# Fitting a nanobody to the helices of a YlbF family regulator

A helical surface that mixes hydrocarbon with charge poses a double problem. A binder has to cover the nonpolar side chains without stripping water from charged groups that it cannot pair. Our target, a YlbF family regulator from Gemmatimonadota (possibly one domain of it), offers such a surface, with leucines, valines and tyrosines lying among acidic and basic residues.

Target sequence: MIEEKAQELGRLIGQSPEYQTLRRAEKTLQEDAETRGRLEKIDQLAHLIEEQVAARKVPEEATVLAYESAVRDLEVSPQGQAYVVARANYEKLMARVNQEMTAGIDRGSTSSIITLA

Starting nanobody: QVQLVESGGGLVQAGDSLRLSCAASGRSIWFHDMAWFRQAPGKEREFVAAIAGASGITYYADSVRGRFTISKDNAKNTVNLRMNSLKSEDTAIYYCAANRGRFGLNPYDPGVYDYWGQGTQVTVSS

A model of the two together, with the target as the first chain:
Amino acid sequence: MIEEKAQELGRLIGQSPEYQTLRRAEKTLQEDAETRGRLEKIDQLAHLIEEQVAARKVPEEATVLAYESAVRDLEVSPQGQAYVVARANYEKLMARVNQEMTAGIDRGSTSSIITLA
Amino acid sequence: QVQLVESGGGLVQAGDSLRLSCAASGRSIWFHDMAWFRQAPGKEREFVAAIAGASGITYYADSVRGRFTISKDNAKNTVNLRMNSLKSEDTAIYYCAANRGRFGLNPYDPGVYDYWGQGTQVTVSS
């Protein structure tokens, strides 16, 4: 019973516009060469900053600014924005699912109708 | 590979505030869900707070709701936990955790997080 309802919920989530849009956005992000390049640049700059911090140095200002700029460039790119929007919408759906499950648990634990009479 | 390093722990008195920071290195956490867990001596690791990677939706354990605030700064590659109105029951090692963007049904479950920090001790005396 509980397992059957959980599978039904999973199917509805998988069919949702939020999930489907997220899957398409993930595929586009992985297949878009410019977006992959932005992600690689961010990772490279983060690594350089980490090396400087690990060596107890103040990270080079130019490297920090390049990192911040690269993150912003990804965030404003069409593919990056599409992914962020799709991910945010899916996260909102899942937050609503969590809220409804919690409410249902609370009702079940406190909604036992006194049915002796 | 993501490395998480917590800082900001220490000894404080009941009623004080404290801010924990978790620095991520090696990779950007732009897409990652981030969380704080804690473990008191003799107890299991318990969920404290989480923040969703894209939406910024936050989740809190009932024991800390209203007192703790989680936030994430993608540009600084950090996640923070501001802890107000600390109680002796908050004494624990606090761990930062992250997942690789796999969005799950249960942010409260430590099993959904792929990366963990070493922890920072918070001790609240009365």
């Amino acid at each position: 019973m509980i397992e059957e309802k959980a599978q039904e919920l999973g199917r509805l989530i998988g069919q949702s516009p939020e999930y489907q849009t997220l899957r398409r956005a993930e595929k586009t992000l992985q297949e878009d060469a410019e977006t992959r390049g932005r992600l690689e640049k961010i990772d490279q700059l983060a690594h350089l900053i980490e090396e400087q911090v690990a060596a107890r140095k103040v990270p080079e200002e130019a490297t920090v600014l390049a990192y911040e700029s690269a993150v912003r460039d990804l965030e404003v790119s069409p593919q990056g924005q599409a992914y962020v929007v799709a991910r945010a919408n899916y996260e909102k759906l899942m937050a609503r699912v969590n809220q409804e499950m919690t409410a249902g648990i609370d009702r079940g634990s406190t909604s036992s109708i006194i049915t002796l009479a | 590979q993501v490395q998480l390093v917590e800082s900001g722990g220490g000894l404080v008195q009941a009623g004080d505030s404290l801010r924990l920071s978790c620095a991520a290195s090696g990779r950007s956490i732009w897409f990652h869900d981030m969380a704080w867990f804690r473990q008191a001596p003799g107890k299991e690791r318990e969920f404290v707070a989480a923040i969703a990677g894209a939406s910024g939706i936050t989740y809190y354990a009932d024991s800390v709701r209203g007192r703790f605030t989680i936030s994430k700064d993608n540009a600084k590659n950090t996640v923070n936990l501001r802890m107000n109105s600390l109680k002796s029951e908050d004494t624990a090692i606090y761990y930062c955790a992250a997942n690789r963007g796999r969005f799950g049904l249960n942010p409260y479950d430590p099993g959904v997080y792929d990366y963990w920090g070493q922890g920072t001790q918070v001790t609240v005396s009365s």

All structures and outcomes here are computed, so experiments could tell a different story about binding. Residues are numbered sequentially along each chain, without an antibody numbering scheme. Each design makes substitutions in the incumbent, the best nanobody so far, and is compared with it. The first incumbent is the starting nanobody, which has no reliably predicted position on the target.

## The CDR1 and CDR2 loops

Design 1, A52R in CDR2, ranks worse. A methyl group becomes a long, positively charged side chain, but the binder's placement stays uncertain, so contacts cannot explain the loss.

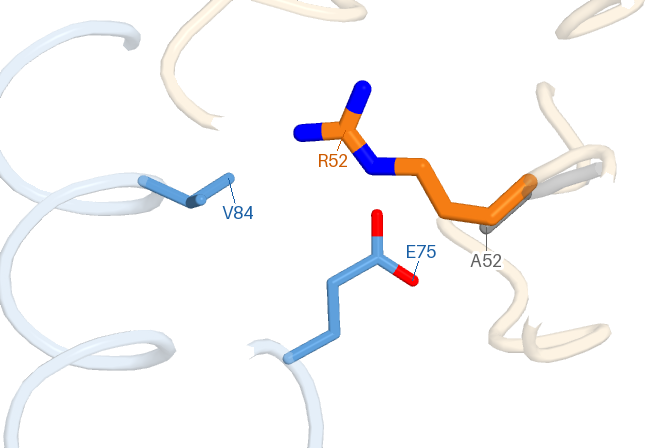
A52R near target E75 and V84, with the old binder overlaid on the new pose; in close-ups, old side chains are gray, new ones orange and target residues blue. Throughout, dashed lines are the polar contacts of just the one model drawn; a bond that most other predictions lack is treated as absent in the text.

W30Q, in CDR1, makes design 2 rank worse too. It trades a broad aromatic ring for a flexible amide, and again no dependable pose emerges.

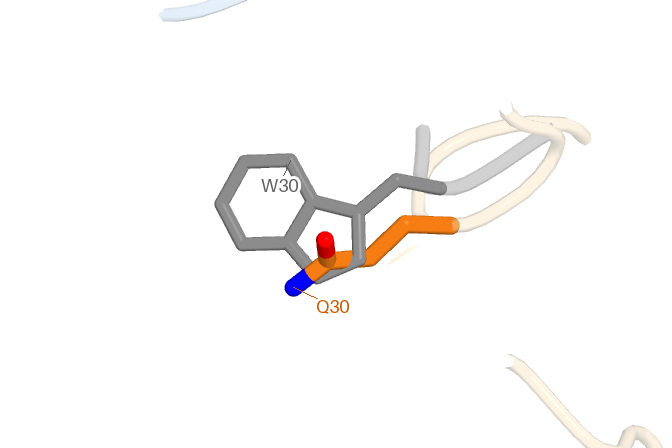
W30Q, with the old binder overlaid on the new pose and no target residue near enough to draw.

Design 3 tries W30S and also ranks worse, with its placement unresolved. Two polar replacements of different sizes have now lost ground, suggesting that binder position 30 benefits from a large nonpolar surface.

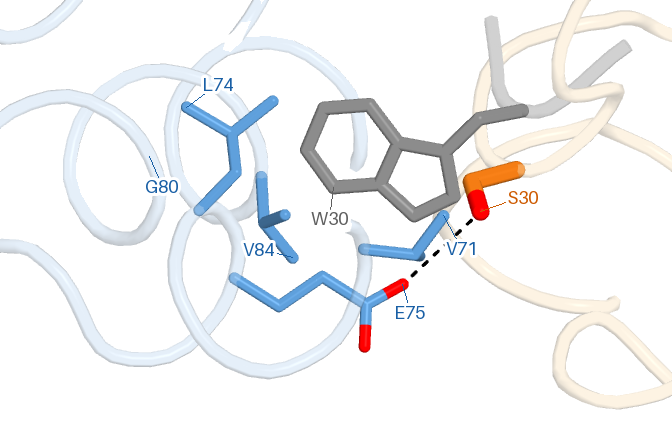
W30S with target V71, L74, E75, G80 and V84.

Design 4 combines G53P, A54V and I57K in CDR2 with F103L in CDR3, and ranks worse. These changes stiffen the backbone, add branching and charge, and remove a ring. With no trustworthy pose, we cannot separate their effects.

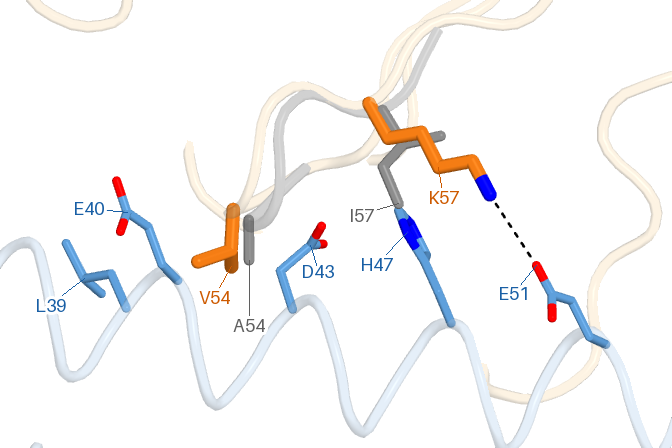
A54V and I57K near target L39, E40, D43, H47 and E51, with the old binder overlaid on the new pose.

With G53A alone, design 5 ranks far better and becomes the incumbent. The binder now has a well-defined pose, in which the backbone of A53 hydrogen-bonds to target E91. Glycine offers the same backbone groups, so the added methyl probably acts indirectly, restricting the loop to shapes that present those groups to the carboxylate.

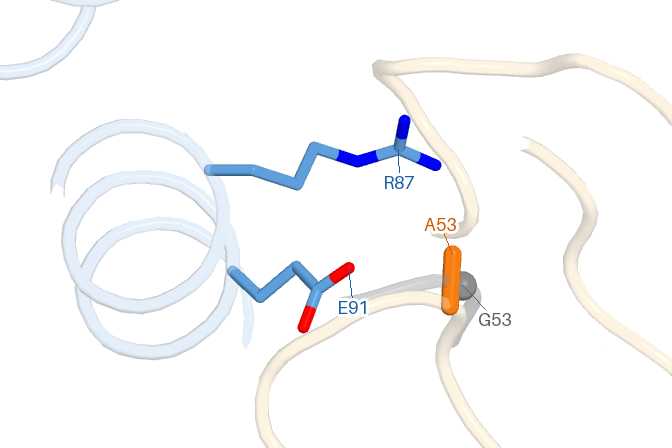
G53A with target R87 and E91.

## CDR1 and the helices facing it

Design 6 adds S28T and ranks better, taking over as incumbent. Binder S28 already hydrogen-bonds to target Y67; threonine keeps that bond and also rests against target I42. Its extra methyl plausibly supplies nonpolar contact while the hydroxyl continues its old job.

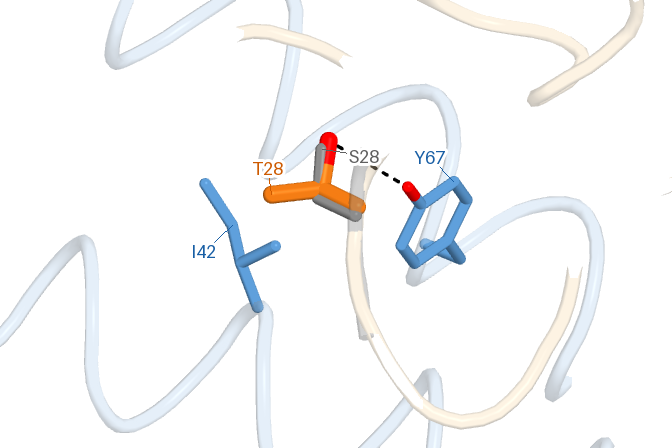
S28T with target I42 and Y67.

Design 7, carrying G26L, R27H, F31W and Y59H, ranks far worse, and its pose becomes uncertain. In the incumbent, the G26 backbone hydrogen-bonds to target A46 and H47, R27 forms a salt bridge with target D43, and F31 nestles against target L29, L39 and Y83. Binder Y59, in CDR2, only grazes target A95 and N98. Crowding at 26 or 31, or loss of charge at 27, could each contribute.

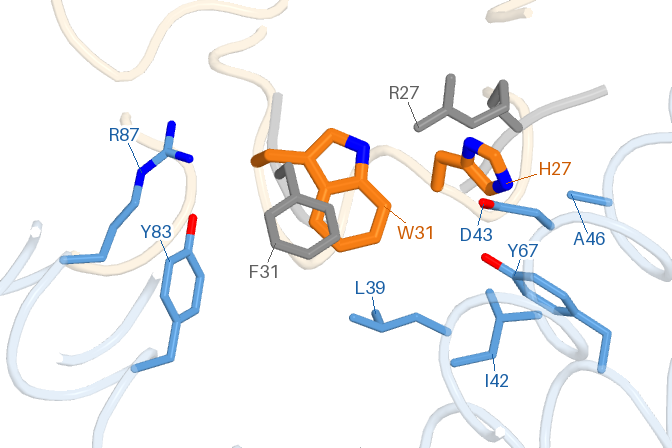
F31W and R27H with target L39, I42, D43, A46, Y67, Y83 and R87.

## CDR3 and the surrounding contacts

G101I, in CDR3, leaves design 8 ranking far worse, with no reliable placement. Binder G101 makes only slight contact with target R87, so little direct interaction is at stake. More likely, the loop needs glycine's flexibility or lacks room for a branched side chain.

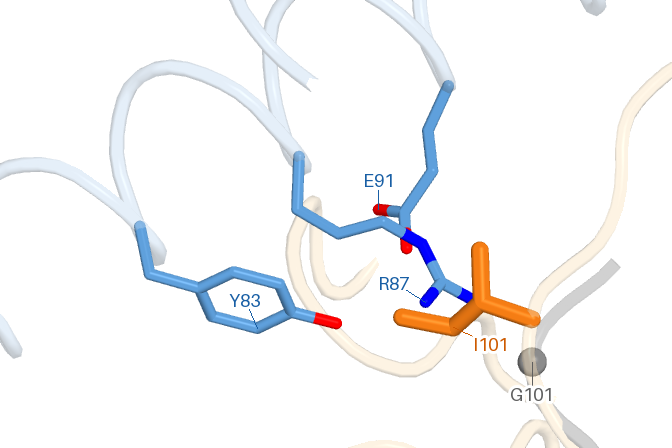
G101I near target Y83, R87 and E91, with the variant overlaid on the incumbent's pose.

Design 9 brings together G26H, T28M, F31W and G104A, and ranks far worse. The pose shifts. H26 leans on target Y67 in place of glycine's backbone bonds, M28 loses threonine's contacts, and W31 retains only target Y83. A104 gives up a faint contact with target M94.

Elsewhere, binder S25 leaves target E50 and binder A54 leaves target V84, while binder I29 gains target V71. Binder R27 swaps its salt bridge from target D43 to E75, but comes close to the like charge of target R72. The new contacts apparently fail to repay the losses, though no single substitution can be blamed.

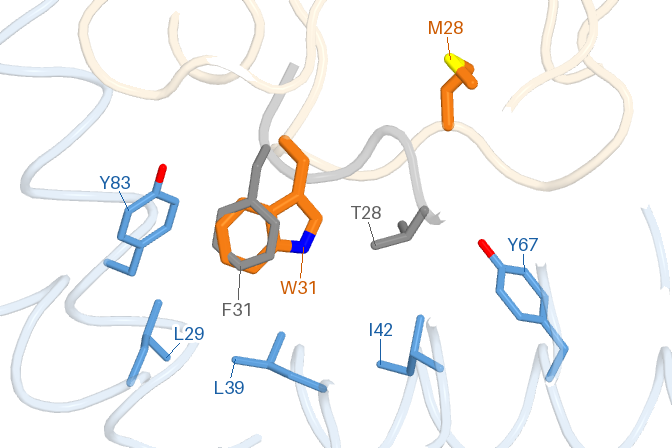
F31W and T28M with target L29, L39, I42, Y67 and Y83.

Design 10 removes just a hydroxyl, through Y59F, and ranks far worse. The light contact with target A95 and N98 disappears, as does a hydrogen bond elsewhere, between binder W30 and target E75. These modest changes do not readily explain so large a drop.

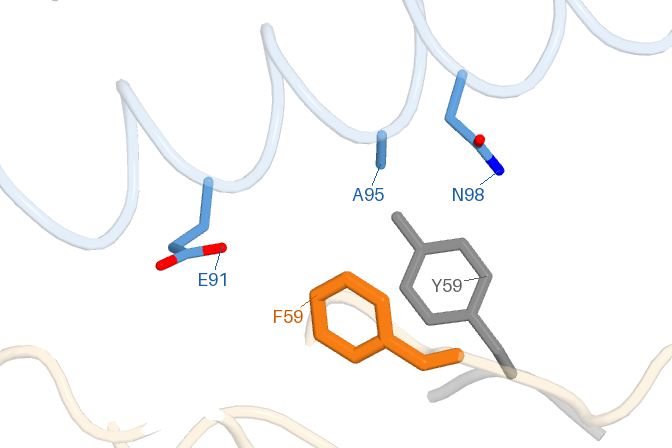
Y59F with target E91, A95 and N98.

For design 11, R102Y, the ranking is essentially unchanged, and the incumbent stays. Binder R102 has no persistent partner, whereas the tyrosine lies against target L22, R87 and Y90. Added contact need not improve a design, perhaps because fixing a ring in place and displacing water carry costs of their own.

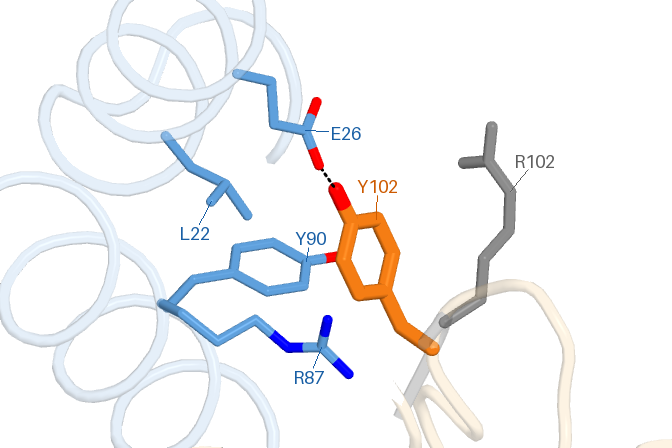
R102Y with target L22, E26, R87 and Y90.

Design 12, A52H, ranks far worse and no longer settles into a credible pose. In the incumbent, A52 sits against target E91, next to the backbone bond from binder A53. Together with the earlier loss for arginine, this suggests that position 52 has little room to spare.

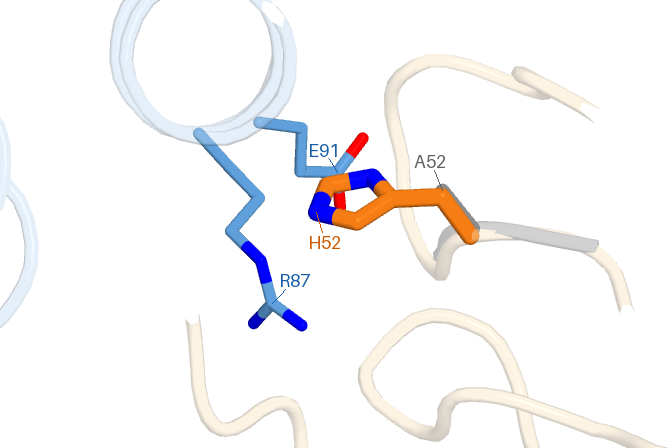
A52H near target R87 and E91, with the variant overlaid on the incumbent's pose.

## The CDR1 aromatics and the neighbouring loops

Design 13 introduces R27K, W30F, F103M and Y108D; it ranks better, and all four pass into the new incumbent. F30 preserves tryptophan's contacts with target L74, E75, Y83 and V84, while giving up the touch on G80 and the hydrogen bond to E75. That bond is thus dispensable here, and the ring fits our inference that position 30 needs nonpolar surface.

Binder K27 merely brushes target D43 and A46, without arginine's salt bridge. M103 exchanges a slight contact with target Y90 for slight ones with R87 and M94, and D108 loses tyrosine's glancing contact with target N98. The contacts do not account for the gain, and the credit belongs to the set.

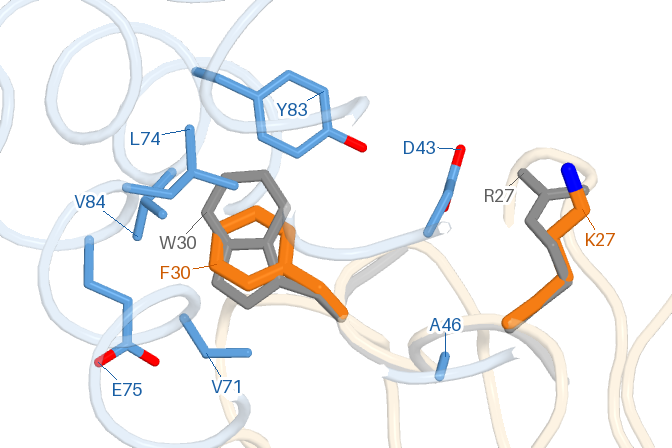
W30F and R27K with target D43, A46, V71, L74, E75, Y83 and V84.

With F31W, A53S, G56S and I57T, design 14 ranks far worse. W31 keeps phenylalanine's partners, but the pose shifts and CDR2 loosens. S53 loses the backbone bond to target E91 and only skims R87, S56 drops a faint contact with E91, and T57 leaves target K92. Binder S55 also stops resting on E91, and binder Q3 parts from target E50. Disruption around E91 is a plausible cause. F31W has accompanied several large losses but is never tested alone.

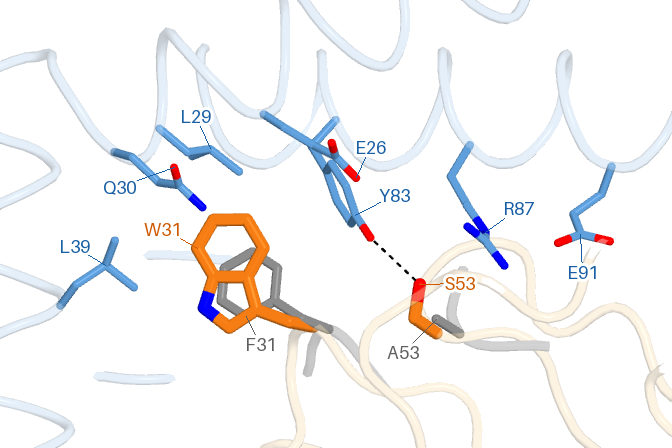
F31W and A53S with target E26, L29, Q30, L39, Y83, R87 and E91.

Design 15, with T28L, F30Y, S55Y and I57E, ranks far worse, and its placement is uncertain. Leucine lacks the hydroxyl that binder T28 offers target Y67, and Y30 adds a polar group where F30 meets a largely nonpolar patch. Y55 replaces a small serine that touches target A88 and bonds to E91 through both backbone and side chain. E57 replaces an isoleucine resting on target K92, and might bring negative charge near E91. Any of these could matter.

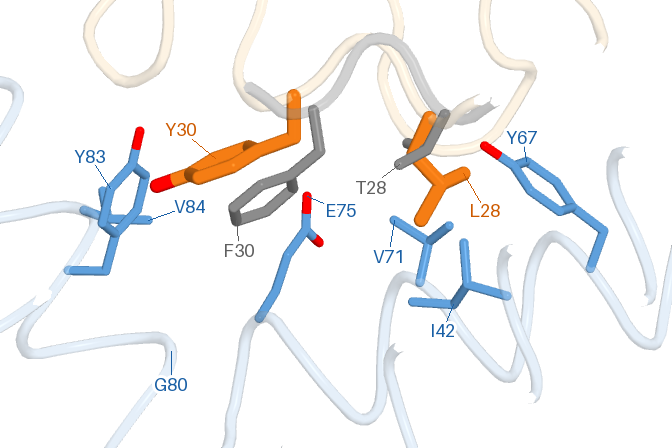
F30Y and T28L near target I42, Y67, V71, E75, G80, Y83 and V84, with the variant overlaid on the incumbent's pose.

## The whole interface

Design 13 is the best overall. It carries R27K, S28T, W30F, G53A, F103M and Y108D, ranks far better than the start, and has a confidently predicted interface.

Final nanobody: QVQLVESGGGLVQAGDSLRLSCAASGKTIFFHDMAWFRQAPGKEREFVAAIAAASGITYYADSVRGRFTISKDNAKNTVNLRMNSLKSEDTAIYYCAANRGRMGLNPDDPGVYDYWGQGTQVTVSS

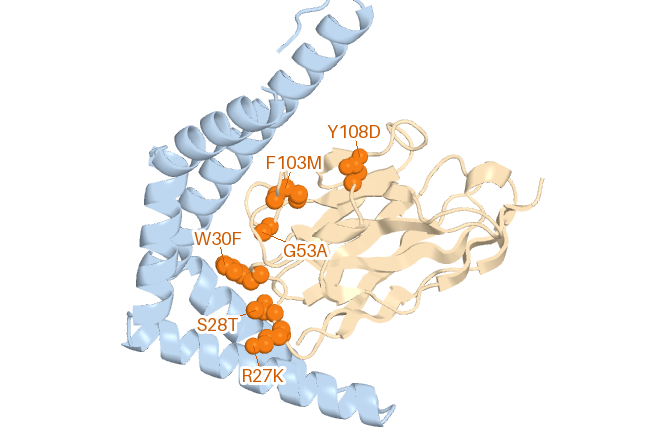
The final complex, with the target pale blue, the binder pale orange and side chains that differ from the start as orange spheres.

The predictions favor small residues in CDR2 around target E91. Binder A52 rests against it, the backbones of A53, A54 and S55 hydrogen-bond to it, and the S55 hydroxyl joins them. In CDR1, they favor threonine at 28 to serve both target I42 and Y67. The best design also keeps G26 for a backbone bond to target A46, and uses phenylalanines at 30 and 31 to cover the patches around target L74 and V84, and L29 and L39, respectively.

Other modelled contacts are present but untested individually. Binder D33 pairs with target R87 despite lying near the like charge of E91, and binder L105 covers target M94, V97 and M101. From the framework, Q3 and S25 meet target E50, A75 and K76 meet target E68, the latter through a salt bridge, and N77 hydrogen-bonds to target Y67.

For predicted binding, avoid bulk at binder positions 52 and 101, glutamine or serine at 30, and loss of the Y59 hydroxyl. The evidence against enlarging 26, 31 or 55 is weaker, since it comes from combined substitutions. Above all, the predictions favor small changes that preserve the hydrogen bonds to target E91 and Y67 while keeping the nonpolar patches covered.